The target was a gamma-glutamylcyclotransferase family protein from a Vulcanimicrobiota bacterium.

Target sequence: MADAASWAHERDPERALLFIYGSLMRGFELYHYMMGATFIGQGRVQGTLVSLGRYPGLIAGAGDVHGELYQLEDPAQLEALDDLEEYDPERPEQSEYTRTEREIRLDDGRTCSAWVYIYNSDTKDCPVIVSGDWHRRGSIPSAP

Starting nanobody (VHH), numbered sequentially along the chain: EVQLVESGGGLVQAGGSLRLSCVASGITFDFNFAAWYRQPPGNERDWVATIITKGEYYADSVKGRFTVSRDNAKNTLYLQMNSLEPEDTATYYCWDFKAKIWGQGTLVTVSS

All structures and binding outcomes here are computed predictions, with no measurements behind them.

The first variant, K54R/K100R, was level with the starting design by the score. In CDR2, binder K54 had only brushed target E73, whereas R54 formed a salt bridge with target E14 and made hydrogen bonds and packing contacts with E73 and D74. In CDR3, binder position 100 went from grazing target D83 to resting on L84. Arginine suits acidic surroundings, but exposed polar contacts compete with water, which may explain the lack of gain. The starting design remained the current lead.

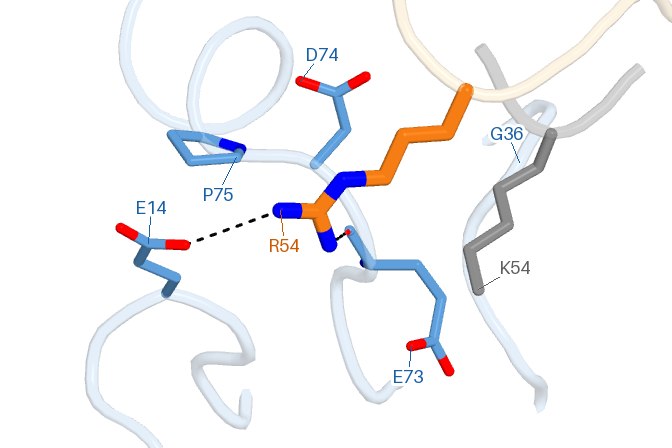
Binder K54R, with the old side chain in gray, the new one in orange, and target residues including E14, E73 and D74 in blue. Throughout, dashed lines are the polar contacts of just the one model drawn; the discussion ignores those that don't recur across predictions.

T53R/K54Y/W95L was disfavored by the calculation. The original binder residues had made only marginal contacts: T53 and K54 in CDR2 with target D74 and E73, and W95 in CDR3 with target Y33. The variant could not be placed reliably on the target, so there were no new contacts to inspect, and this result alone singled out no substitution.

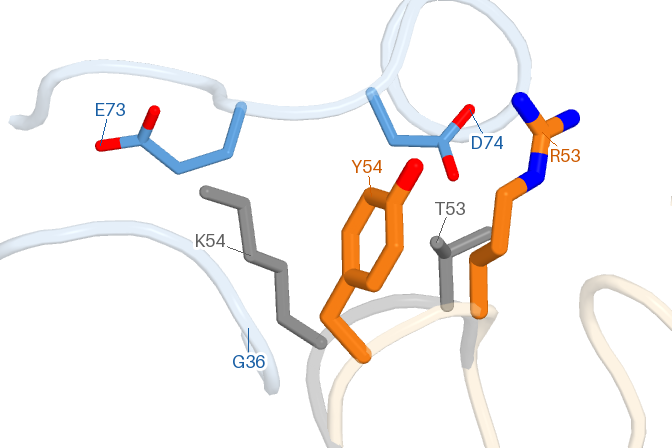
Binder T53R/K54Y overlaid on the earlier pose, near target G36, E73 and D74.

F33D/K98S came out far inferior by the score. Binder F33, in CDR1, had lain against target Y33, Q77 and A80, all on helices, while K98 in CDR3 scarcely reached target D83. No dependable binding geometry emerged. Putting a small, charged aspartate in place of the ring plausibly removed important nonpolar packing, although K98S may have contributed.

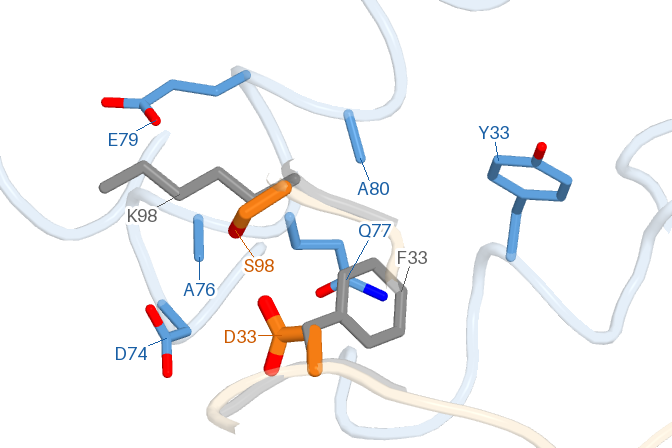
Binder F33D/K98S superimposed on the earlier pose, with target Y33, Q77, E79 and A80.

The calculation strongly disfavored F33H/K54Y/F97L. Binder F33 and the CDR3 residue F97 had both leaned on target Y33, and K54 had skimmed target E73. Histidine is smaller and more polar than phenylalanine, and leucine has no flat aromatic face, so packing around that tyrosine may have suffered twice over. The variant's placement was too uncertain to confirm this.

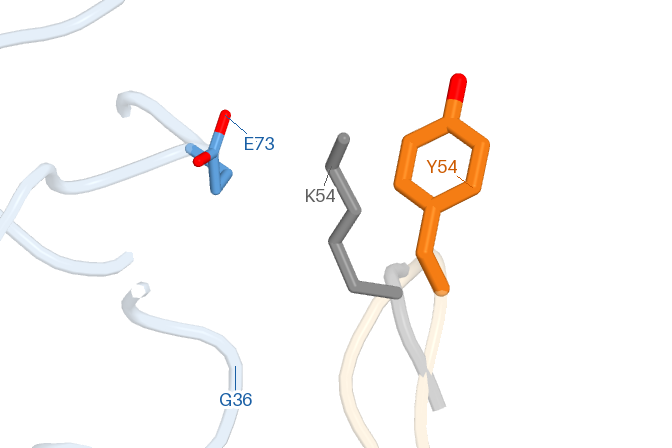
Binder K54Y laid onto the earlier pose, beside target G36 and E73.

W95L on its own was inferior to the current lead by the score. Binder W95 had hardly touched target Y33, yet the leucine variant had no convincing binding mode. That faint contact did not explain the loss; perhaps the large indole supported CDR3 or neighboring side chains. This substitution could also have accounted for the setback with T53R/K54Y/W95L.

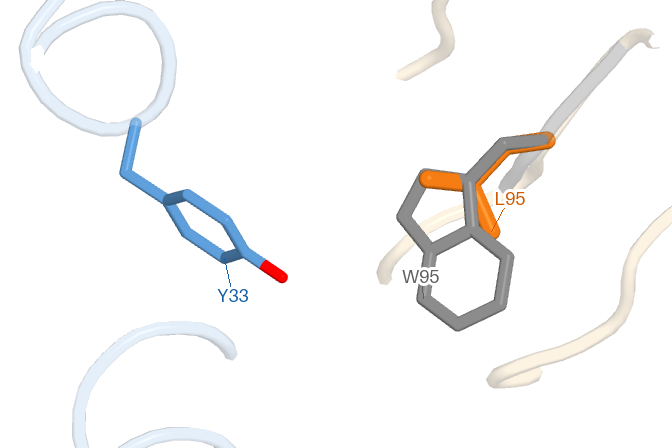
Binder W95L and target Y33, shown in the earlier pose.

F33P/T53E was heavily disfavored by the calculation, and its position on the target was unresolved. Proline removed the binder ring that had covered target Y33, Q77 and A80, and it also restricts the backbone. Glutamate added a negative charge where binder T53 had sat close to target D74. Either lost packing or charge repulsion could have hurt.

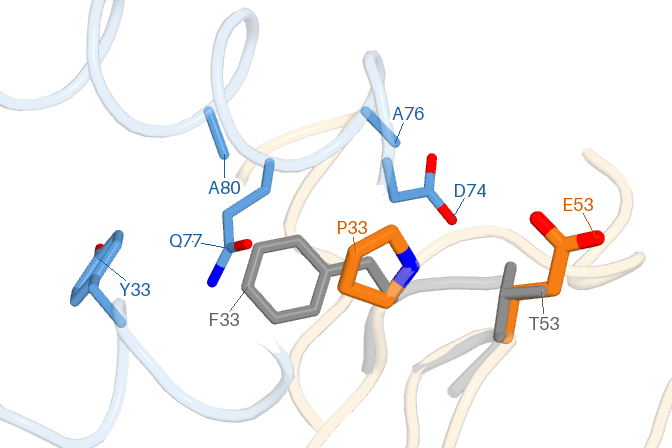
Binder F33P/T53E overlaid on the earlier pose, among target Y33, D74, Q77 and A80.

By the score, F33V/Y57R/K100R was far inferior. Binder Y57, in CDR2, had rested on target G36, and K100 had been at the fringe near target D83. No trustworthy complex was obtained. Valine is hydrophobic but probably too short to fill the place of F33 against the target helices. Every variant lacking F33 had so far fared badly, though always with other substitutions present.

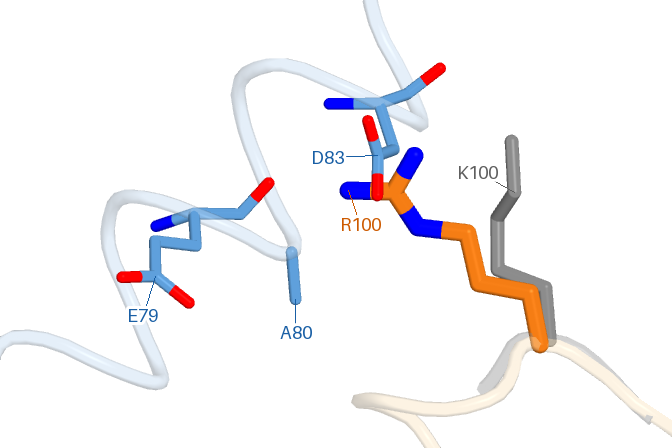
Binder K100R placed in the earlier pose, near target E79, A80 and D83.

I52L, in CDR2, was favored by the calculation and became the current lead. Binder I52 had packed against target D74; leucine kept that contact and also reached Q77, while binder F33 gained contact with target A76. The two side chains have the same size but branch at different carbons, so the benefit probably came from a better fit where the target loop meets the helix.

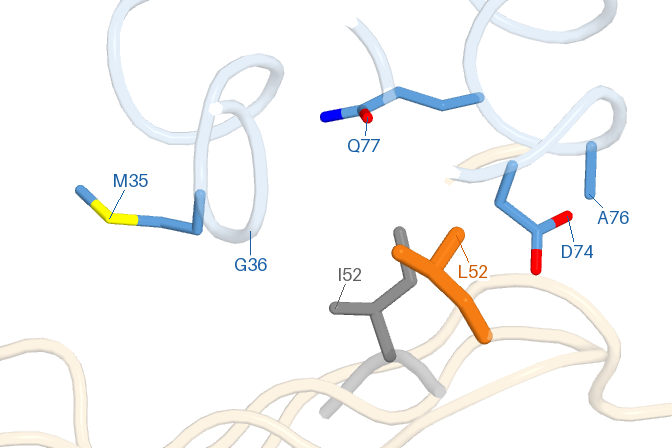
Binder I52L with target D74, A76 and Q77.

Built on that design, Y57R/W95F proved far inferior by the score. It replaced the binder ring lying on target G36 and shrank the one near target Y33, leaving no reliable pose. Glycine exposes backbone that a flat ring can cover, and a flexible, charged arginine may do that poorly. However, replacing W95 had already been costly once, so the blame could not be assigned.

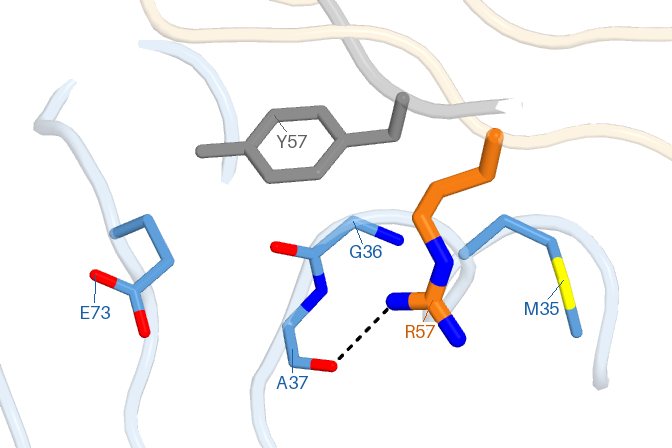
Binder Y57R beside target M35, G36, A37 and E73.

L52S/Y57H was also strongly disfavored by the calculation. In the current lead, these CDR2 residues had covered target D74 and Q77 (L52) and G36 (Y57). Both replacements were smaller and more polar, which suggested a loss of nonpolar packing, but the variant's own contacts could not be established.

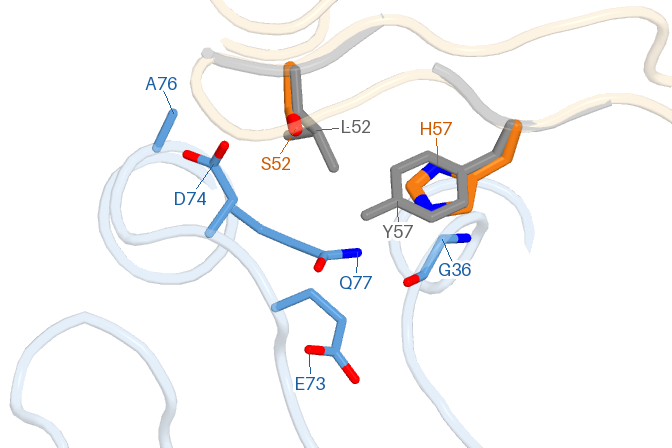
Binder L52S/Y57H superimposed on the earlier pose, with target G36, D74 and Q77.

With L52F/K54R, the result was far inferior by the score. Binder L52 had fitted against target D74 and Q77, and K54 in the current lead had a salt bridge to target E14, plus packing and a backbone hydrogen bond with D74. The variant found no well-defined placement. Since K54R had been tolerated in the first variant, crowding by phenylalanine was the likelier cause, though the backgrounds differed.

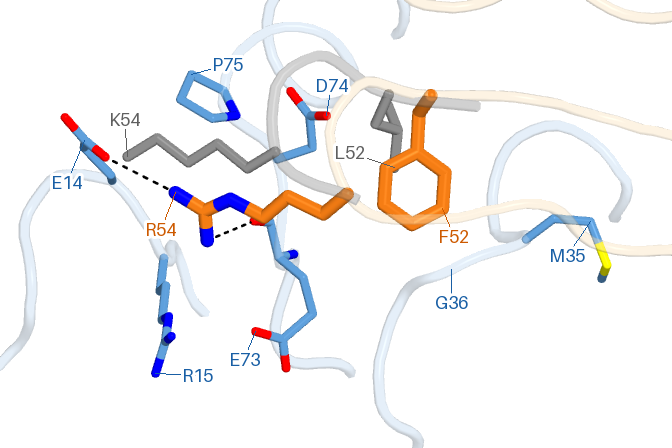
Binder L52F/K54R near target E14, M35, E73 and D74.

The calculation favored the CDR1 variant D30S/N32Y/F33Y, which became the current lead with L52 retained. Binder position 30 had no stable target contact before or after, and position 32 went from grazing target A76 to having none. The new binder Y33 stayed on target A76, Q77 and A80 but no longer packed against the target's own Y33.

The nanobody also shifted. Its framework Y37 gained a hydrogen bond to target H32, its Y57 reached target M35, and its K54 traded packing on target D74 for E73. Binder T53 and K54 lost their backbone hydrogen bonds to D74. The improvement may have come from this reseating, and no single substitution could be credited.

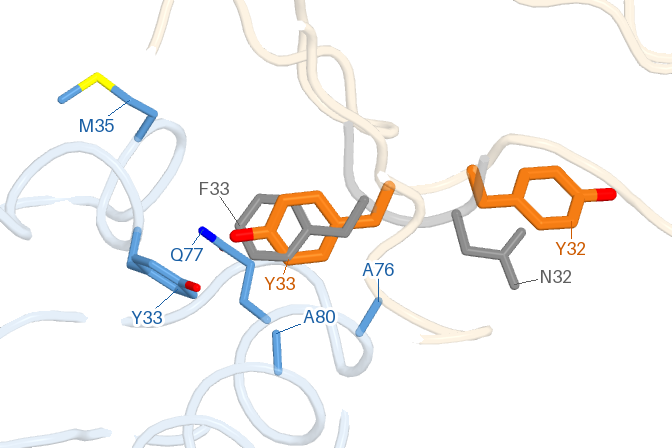
Binder N32Y/F33Y with target Y33, M35, A76, Q77 and A80.

Y33W in the binder was far inferior to the current lead by the score. Tyrosine had nestled against target A76, Q77 and A80, while tryptophan yielded no credible pose. Being aromatic was evidently not enough, and the indole was probably too bulky for this spot.

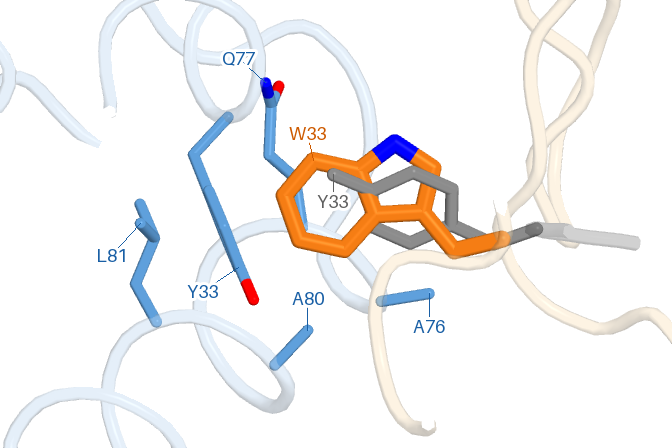
Binder Y33W facing target Y33, A76, Q77, A80 and L81.

Y33G was likewise sharply disfavored by the calculation. Glycine removed the binder side chain that had met target A76, Q77 and A80, added backbone flexibility, and left the placement uncertain. Together with tryptophan and the earlier aspartate, histidine, proline and valine variants, this pointed to a need for a ring like that of phenylalanine or tyrosine.

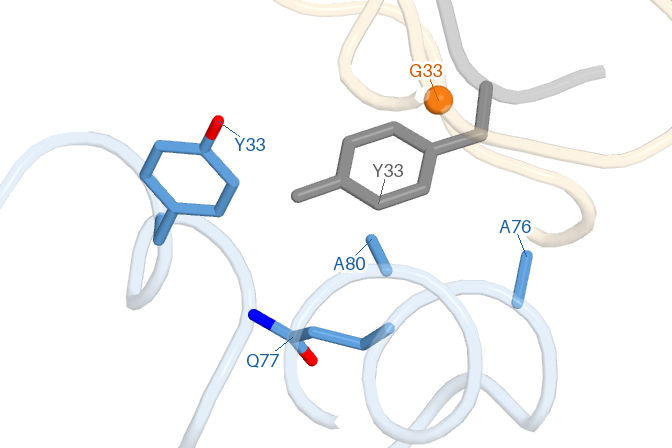
Binder Y33G opposite target Y33, A76, Q77 and A80.

T53G/Y57F, in CDR2, was superior by the score, and both substitutions were kept. Binder F57 lay on target M35 and G36 just as tyrosine had, suggesting that the hydroxyl was dispensable. G53 gave up the threonine's hydrogen bond to target D74 and made no lasting contact, and binder K54 stopped packing against target E73. These contacts did not explain the gain. Glycine may have relaxed the loop, or phenylalanine may have suited the methionine better, but neither was tested alone.

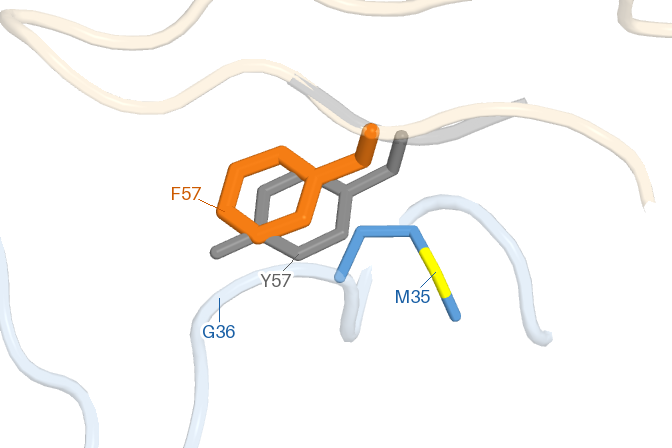
Binder Y57F against target M35 and G36.

That variant was the best overall, carrying D30S/N32Y/F33Y/I52L/T53G/Y57F. It was far superior to the starting design by the score, and its interface was predicted with confidence.

Final sequence: EVQLVESGGGLVQAGGSLRLSCVASGITFSFYYAAWYRQPPGNERDWVATILGKGEFYADSVKGRFTVSRDNAKNTLYLQMNSLEPEDTATYYCWDFKAKIWGQGTLVTVSS

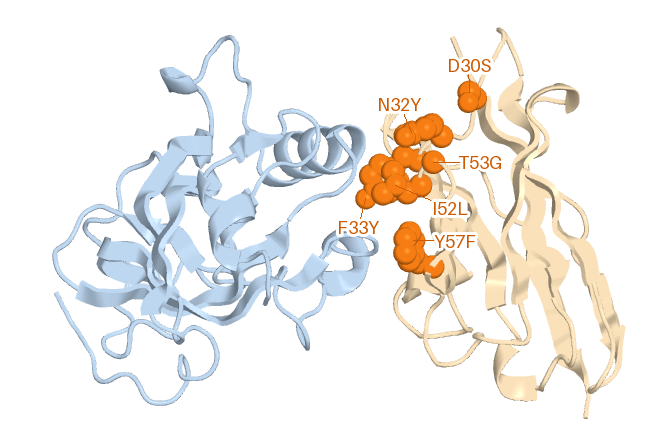
The whole final complex, with the target in pale blue, the binder in pale orange, and side chains that differ from the start as orange spheres.

Overall, the predictions favored closely fitted aromatic and aliphatic side chains. Binder position 33 called for tyrosine or phenylalanine against target A76, Q77 and A80. Position 52 did best with leucine beside target D74, and position 57 with a phenyl ring over target M35 and G36, accompanied in the best design by G53. Binder W95 was worth keeping despite its slight contact.

In the final model, the nanobody's framework also took part, with Y37 hydrogen-bonded to target H32 and W47 against target H32 and M35, though neither was varied. Binder F97 lay on target Y33 and A80, and binder Y32 now hydrogen-bonded to target D74 and packed on D74 and A76. Binder K98 and K100 formed salt bridges with target E79 and D83, respectively, consistent with keeping positive charge beside that acidic helix.

The calculation disfavored tryptophan or glycine at binder position 33 and leucine at 95. On the weaker evidence of combined substitutions, it also argued against other small or charged residues at 33, serine or phenylalanine at 52, and arginine or histidine at 57. Extra polar contacts from arginine brought no gain, so predicted binding appeared to depend most on side chains of suitable size and shape.